Nanobody design against a nuclear transport factor 2 family protein

The surface covered by the binder on this nuclear transport factor 2 family protein from Rhizobium leguminosarum is built from strands, helical segments and loops. It mixes aromatic and aliphatic side chains with glycines and a few polar or charged residues.

Target sequence: MQSSAAAILERWSEAERRGSALDLLEVLADQFVGVGPVGFVLSRETWVARFADGWAYESLVLDDVTFRGAGDWRIGVGTVSQEGVFQGRRTEGRFRATFVLDIGHGKVVAIQFTPIAEPPKTVKT

Starting binder, a nanobody of 115 residues: QVQLQESGGGLVQPGGSLRLSCAASGSISSGYMNGWYRQPPGKQREWVATINYKGKLFYADSVKGRFAISRDNAKNTVYLQMNDLKPEDTAVYYCNAANFYYTSWGQGTQVTVSS

Folding the sequences together gives this model.
Amino acid sequence: MQSSAAAILERWSEAERRGSALDLLEVLADQFVGVGPVGFVLSRETWVARFADGWAYESLVLDDVTFRGAGDWRIGVGTVSQEGVFQGRRTEGRFRATFVLDIGHGKVVAIQFTPIAEPPKTVKT
Amino acid sequence: QVQLQESGGGLVQPGGSLRLSCAASGSISSGYMNGWYRQPPGKQREWVATINYKGKLFYADSVKGRFAISRDNAKNTVYLQMNDLKPEDTAVYYCNAANFYYTSWGQGTQVTVSS
Repeated sequence: MQSSAAAILERWSEAERRGSALDLLEVLADQFVGVGPVGFVLSRETWVARFADGWAYESLVLDDVTFRGAGDWRIGVGTVSQEGVFQGRRTEGRFRATFVLDIGHGKVVAIQFTPIAEPPKTVKT
Repeated sequence: QVQLQESGGGLVQPGGSLRLSCAASGSISSGYMNGWYRQPPGKQREWVATINYKGKLFYADSVKGRFAISRDNAKNTVYLQMNDLKPEDTAVYYCNAANFYYTSWGQGTQVTVSS
């Protein structure tokens, strides 16, 4: 059901927003795979380790999420907008995100981020 | 985002060597992907070498055995050792650094190989 899928994504987004390793390990499936916006392929453990490597969100917002699928599986597609700090440097980005959800076990099984193309901006110096 | 500055380019004769440096304004320790690219005169930018996010090294066929990429995490610097240089290696060389969310590029350093 979409409300169950939405609840799983809410748990995931809150865990991401907090940078909580324990909460992420609870919501990510044992066989989880995540693919970042520049093509990094991460396991459950290495996905969680991003926060120990110096990543901290200031905001993370999911918008326009739609779900498809039946039975115990759902695919969610939406927009992730983030602002954060990595190793002392502020960053921001918008991504089209695909989520593979096992609603029978309440888990996120896979995530794929794709950068949303934007008009070029003035180069920072 | 991290800022990158290449250095070490110049004019060299065929068969010579150069070492390029790419200094980062912040940490580019393990977990970053680093690469070198080059743009020959009148051509599109082409890939040269990569240290991927797991620390494995990859090279374009045209530079295998002649170029070596390395990283010094204490100095936040990536290197490209270029040996046995050929006229076709003439290009502006760019480095990049990528973390999970973004890729940063340097401004480039000119390498010219001519007799």

All structures and binding effects here are computed predictions, and none has been measured. Each trial makes one or more replacements in the parent sequence, meaning the best binder up to that point. The replacements fall in the nanobody's binding loops, CDR1, CDR2 and CDR3, and residues are numbered sequentially along each chain.

In trial 1, G to N at position 31, in CDR1, is predicted to render the binder less potent at binding the target. Neither the starting binder nor this more polar variant can be placed reliably on the target, so contacts cannot explain the difference.

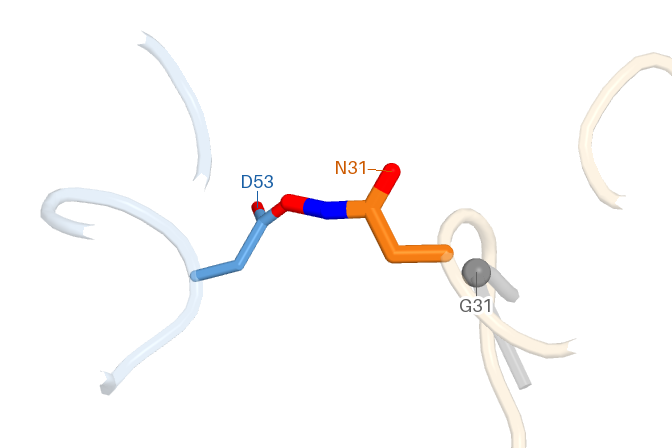
G to N at position 31 with target D53, the old side chain gray, the new one orange and the target blue, as in all the close-ups. Each close-up shows one of several predicted models, with close polar atoms joined by dashes; a bond that most other predictions lack is treated as absent in the text.

Trial 2 combines S to A at position 29, in CDR1, with F to N at position 100, in CDR3. Relative to the parent sequence, the pair makes a poorer predicted binder. A hydroxyl and an aromatic ring are lost together, and the binding mode stays uncertain.

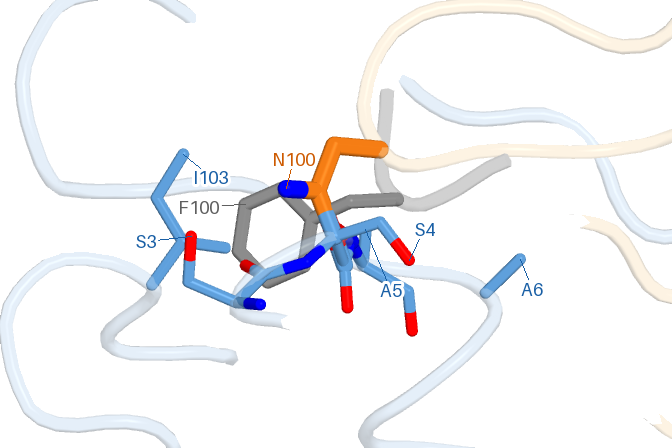
F to N at position 100 with target S3, S4, A5, A6 and I103, the old binder superimposed on the new pose.

Trial 3 is Y to F at position 102, in CDR3, and the variant is predicted to bind less favorably than the parent sequence. Only a hydroxyl is removed, but there is no dependable complex to show why that matters.

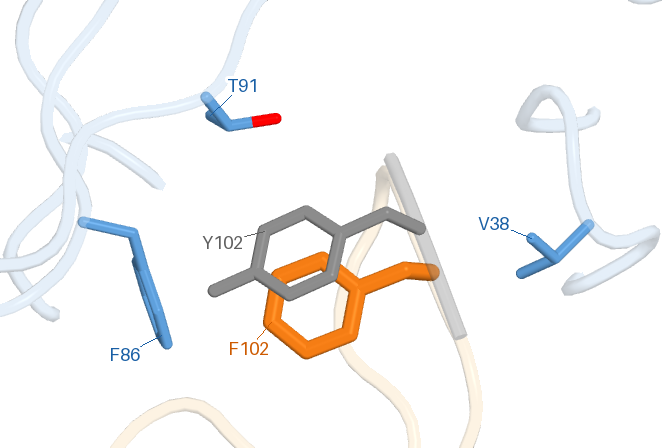
Y to F at position 102 with target V38, F86 and T91.

Trial 4 changes Y to V at position 32 in CDR1, and Y to I at position 101 and T to L at position 103 in CDR3. Together they lower the predicted potency. Aliphatic side chains take the place of two rings and a small polar group, and the binder still has no settled position.

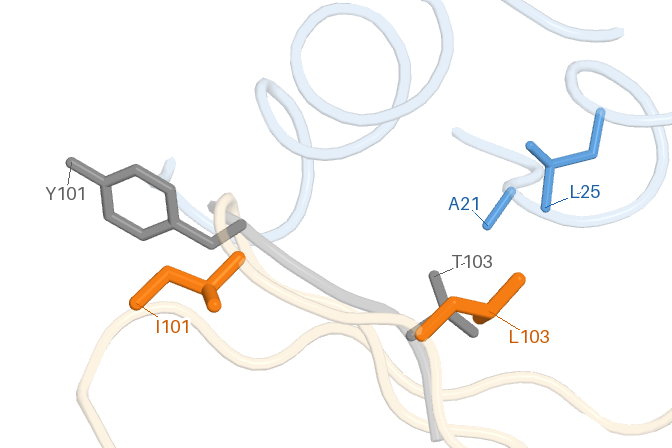
Y to I at position 101 and T to L at position 103 with target A21 and L25, the old binder overlaid on the new pose.

Trial 5 brings S to T at position 27 and G to P at position 31, both in CDR1, with Y to R at position 101. The result is expected to be a poorer binder than the parent sequence. Proline restricts the backbone and arginine adds charge, but the placement is too uncertain to judge either effect.

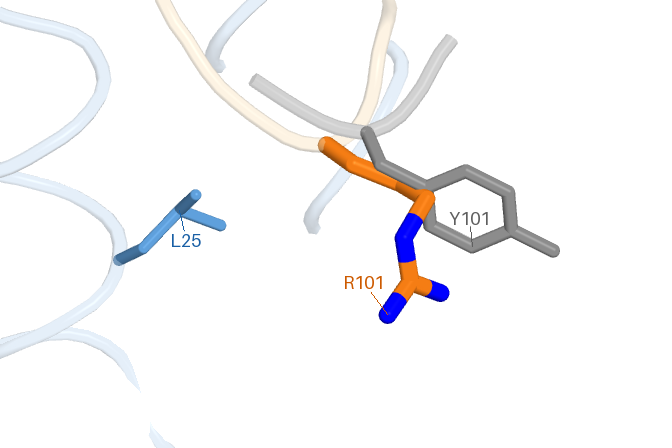
Y to R at position 101 with target L25, the old binder superimposed on the new pose.

In trial 6, the variant with G to F at position 31 is computed to bind less favorably than the parent sequence. The added ring yields no trustworthy interface to interpret, and the starting binder remains the parent.

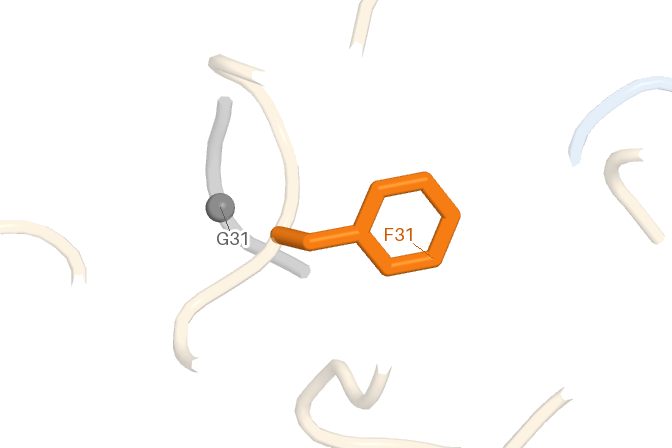
G to F at position 31, with no target residue near enough to draw.

Trial 7 joins M to Q at position 33, in CDR1, to N to W at position 99 and Y to F at position 102, in CDR3. These are predicted to render the binder more potent, and all are carried forward. The complex is now well defined. Binder Q33 rests on target F40, binder W99 lies against target R50, W55 and F86, and binder F102 meets target F86 and T91. A broad indole suits such aromatic neighbors and may anchor the loop, although this trial isolates no replacement. The change at 102 was unfavorable alone, so it either depends on its partners or is outweighed by them.

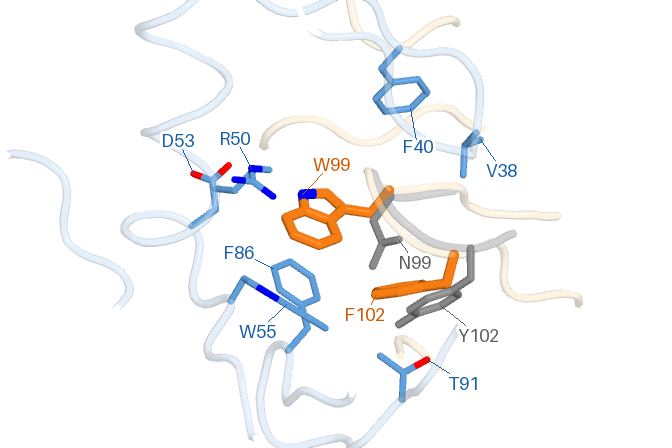
N to W at position 99 and Y to F at position 102 with target residues including R50, W55, F86 and T91.

Trial 8 pairs S to W at position 30, in CDR1, with Y to W at position 53, in CDR2. Relative to the parent sequence, this makes a far poorer predicted binder. Beforehand, binder S30 only grazes target D53, while binder Y53 sits against target F40 and L42 and hydrogen bonds to the V41 backbone. Afterward the binder has no reliable placement. The larger rings may not fit, but their effects cannot be separated.

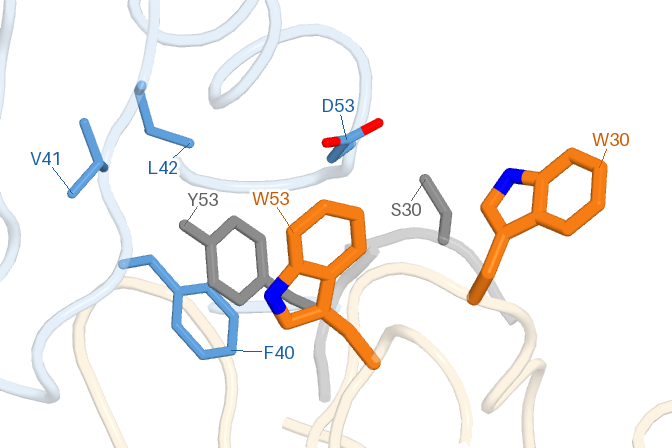
Y to W at position 53 and S to W at position 30 with target F40, V41, L42 and D53.

Trial 9 is F to T at position 100, and the variant is predicted to bind less favorably than the parent sequence. The phenyl ring nestles among target G36, P37, L42, W47, R50 and F113. Threonine only brushes part of this patch and no longer reaches W47 or F113. Nearby, binder Y101 gains a hydrogen bond to target R50 but loses its packing against target Y57. A small polar side chain probably leaves this largely hydrophobic site underfilled.

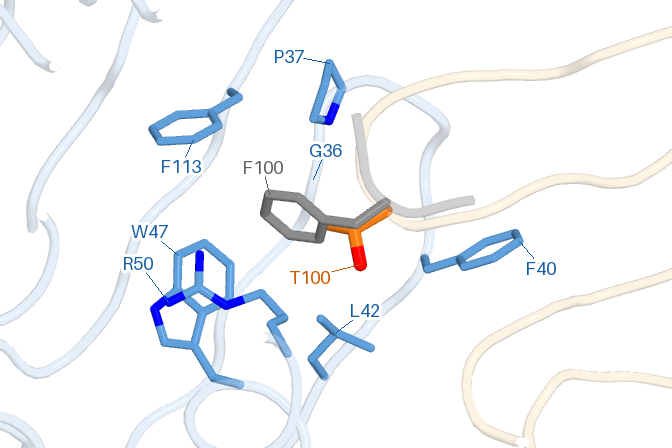
F to T at position 100 with target G36, P37, F40, L42, W47, R50 and F113.

In trial 10, T to E at position 103 leaves predicted potency about the same, and the parent sequence is retained. Threonine makes only glancing contact with target V38, and glutamate finds no lasting partner, which suggests a peripheral position.

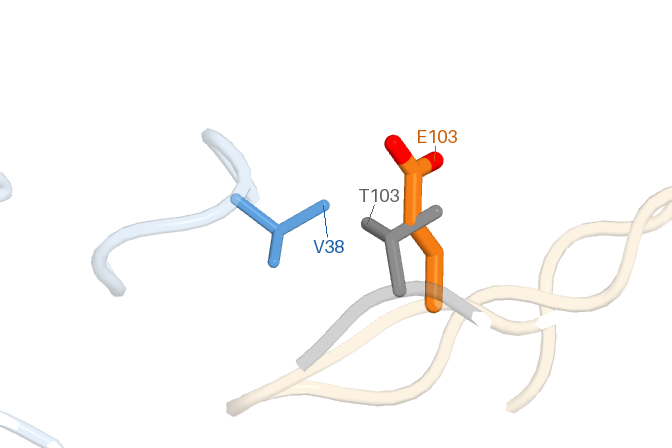
T to E at position 103 with target V38.

In trial 11, G to W at position 31 makes a far better predicted binder, which becomes the parent sequence. Glycine only skims target F40, and tryptophan has no persistent contact, so direct packing does not explain the gain. Its neighbors do change. Binder S30 settles against target D53, binder Y32 moves from target F86 to F40 and L42, and binder Y53 loses its contacts with target F40 and the V41 backbone. The indole may reshape the loop or shift its seating. Asparagine, proline and even phenylalanine were tried here before the binder had a defined pose, so the benefit may depend on that context or on tryptophan itself.

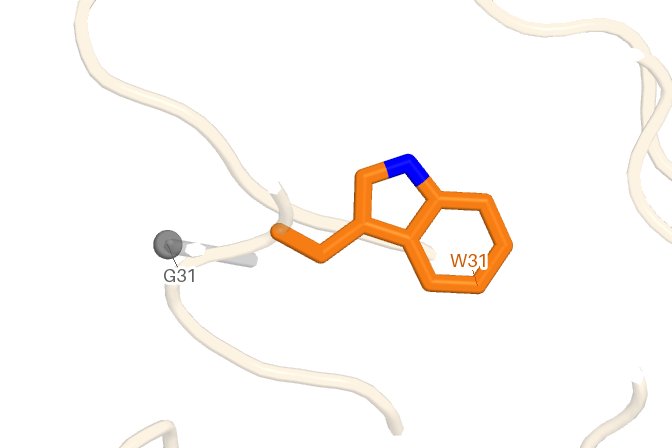
G to W at position 31, with no target residue near enough to draw.

Trial 12 combines K to E at position 54, in CDR2, with W to S at position 99 and T to E at position 103. The variant is computed to bind far less favorably, and its placement becomes uncertain. Binder K54 has no stable target partner, and the replacement at 103 was roughly neutral earlier. The likeliest cause is therefore loss of the indole against target R50, W55 and F86, though the added negative charge could contribute.

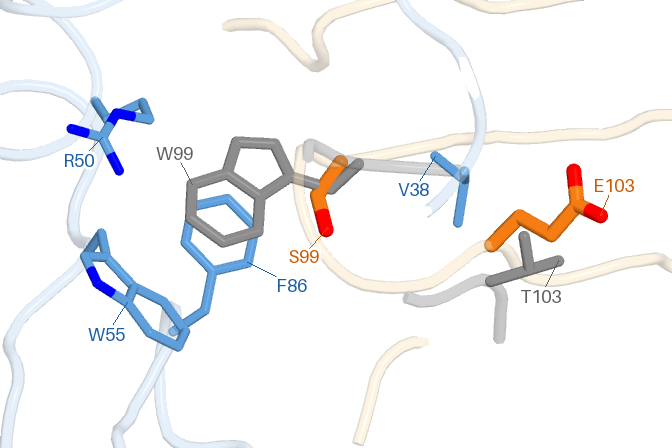
W to S at position 99 and T to E at position 103 with target V38, R50, W55 and F86.

In trial 13, Y to R at position 32 is expected to render the binder less potent. Tyrosine covers target F40 and L42, whereas arginine keeps only F40. Binder F100 gains contact with target V35, and binder Y101 again trades packing against target Y57 for a hydrogen bond to R50. The nonpolar strand surface seems to suit a ring better than a flexible, charged chain.

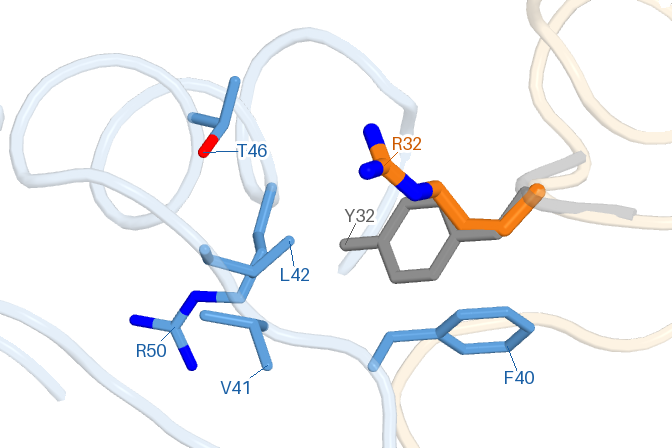
Y to R at position 32 with target F40, V41, L42, T46 and R50.

Trial 14 changes S to G at position 27, S to G at position 30 and Y to L at position 101. Relative to the parent sequence, the result is a far poorer predicted binder, with no dependable pose. In the parent, binder S27 makes a backbone hydrogen bond to target Q87, and binder S30 touches target D53. Binder Y101 fits among target P37, W55, Y57, Q82, F95 and F113, hydrogen bonding to Y57. Leucine lacks both the ring and the hydroxyl, and the glycines may loosen CDR1, so either loop could be responsible.

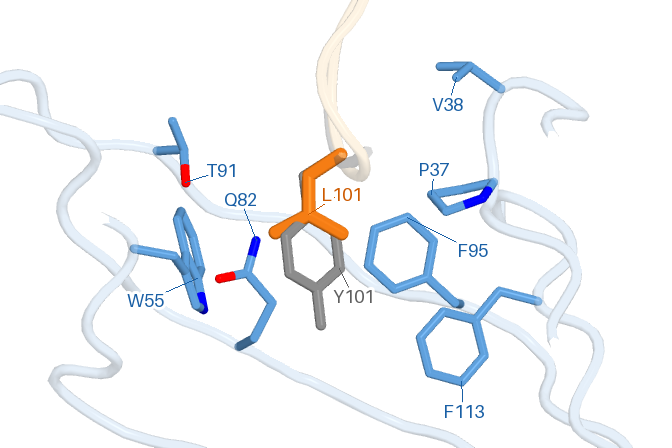
Y to L at position 101 with target residues including P37, W55, Q82, F95 and F113.

Trial 15 pairs S to R at position 27 with Y to K at position 53. The variant is predicted to bind more favorably than the parent sequence, and both replacements are kept. Binder R27 preserves the backbone hydrogen bond to target Q87 and adds hydrogen bonds to the backbone of target A52 and D53. Binder Y53 has no steady partner by this stage, whereas K53 forms a salt bridge with target D53. Both long, basic side chains plausibly help, but neither is tested alone.

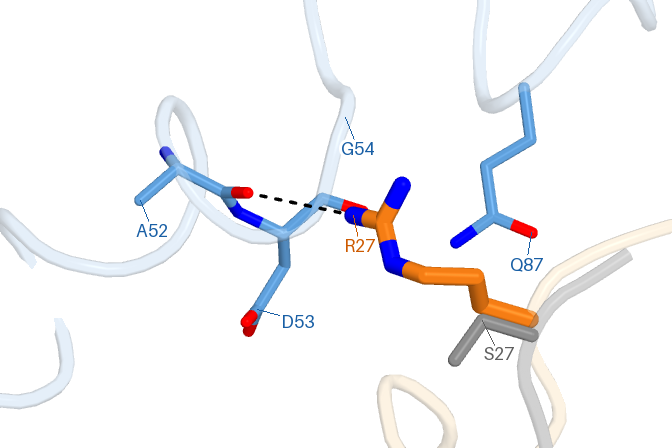
S to R at position 27 with target A52, D53, G54 and Q87.

In trial 16, W to R at position 99 is predicted to render the binder far less potent. The indole that lay against target R50, W55 and F86 is gone, and the complex is no longer well defined. Arginine may also be repelled by target R50. Asparagine and serine here likewise accompany uncertain poses, however, so the missing ring is the more general explanation.

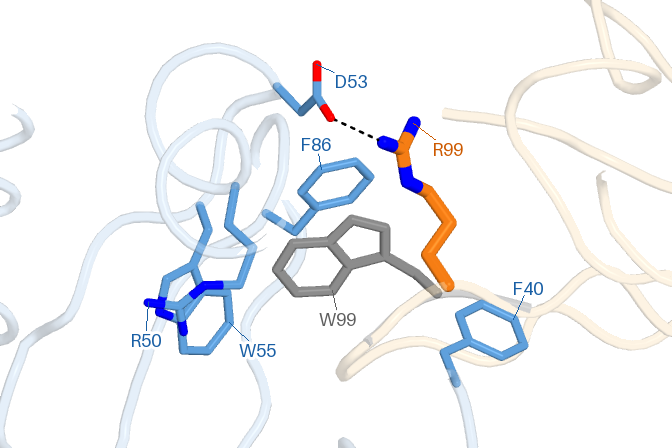
W to R at position 99 with target F40, R50, D53, W55 and F86.

The best design overall comes from trial 15 and carries the new residues R27, W31, Q33, K53, W99 and F102. It is predicted to bind far better than the starting binder, through a confidently modelled interface.

Final sequence: QVQLQESGGGLVQPGGSLRLSCAASGRISSWYQNGWYRQPPGKQREWVATINKKGKLFYADSVKGRFAISRDNAKNTVYLQMNDLKPEDTAVYYCNAAWFYFTSWGQGTQVTVSS

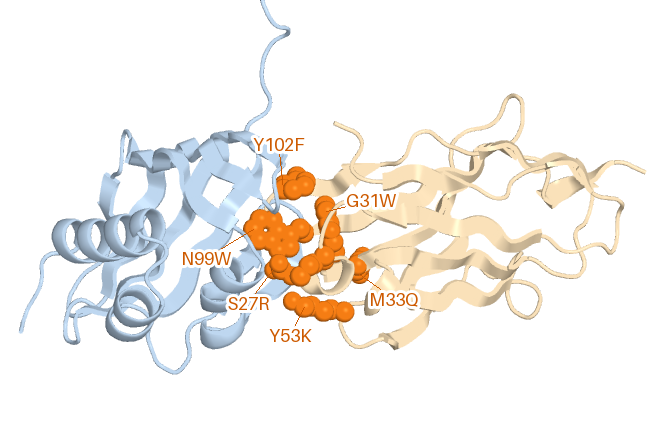
The whole final complex, with the target pale blue, the binder pale orange and the side chains that differ from the start as orange spheres.

Against this target, the predictions favor an aromatic run in CDR3. Binder W99, against target R50, W55 and F86, and binder F100, in the patch around target W47 and F113, have the clearest support from single replacements. Binder Y101, hydrogen bonded to target Y57, and binder F102, against target F86, R89 and T91, complete the run, though their individual benefits are less certain. In CDR1 the predictions favor Y32 over target F40 and L42, and tryptophan at 31, which contacts target F86 in the final complex. Binder Q33 adds packing against target F40.

Around this core, the favored design has basic side chains at binder positions 27 and 53, directed at target D53 and the adjoining backbone, while position 103 tolerates glutamate. The predictions disfavor exchanging the interface rings for small polar or charged side chains and, with the individual causes unresolved, placing tryptophans at both 30 and 53.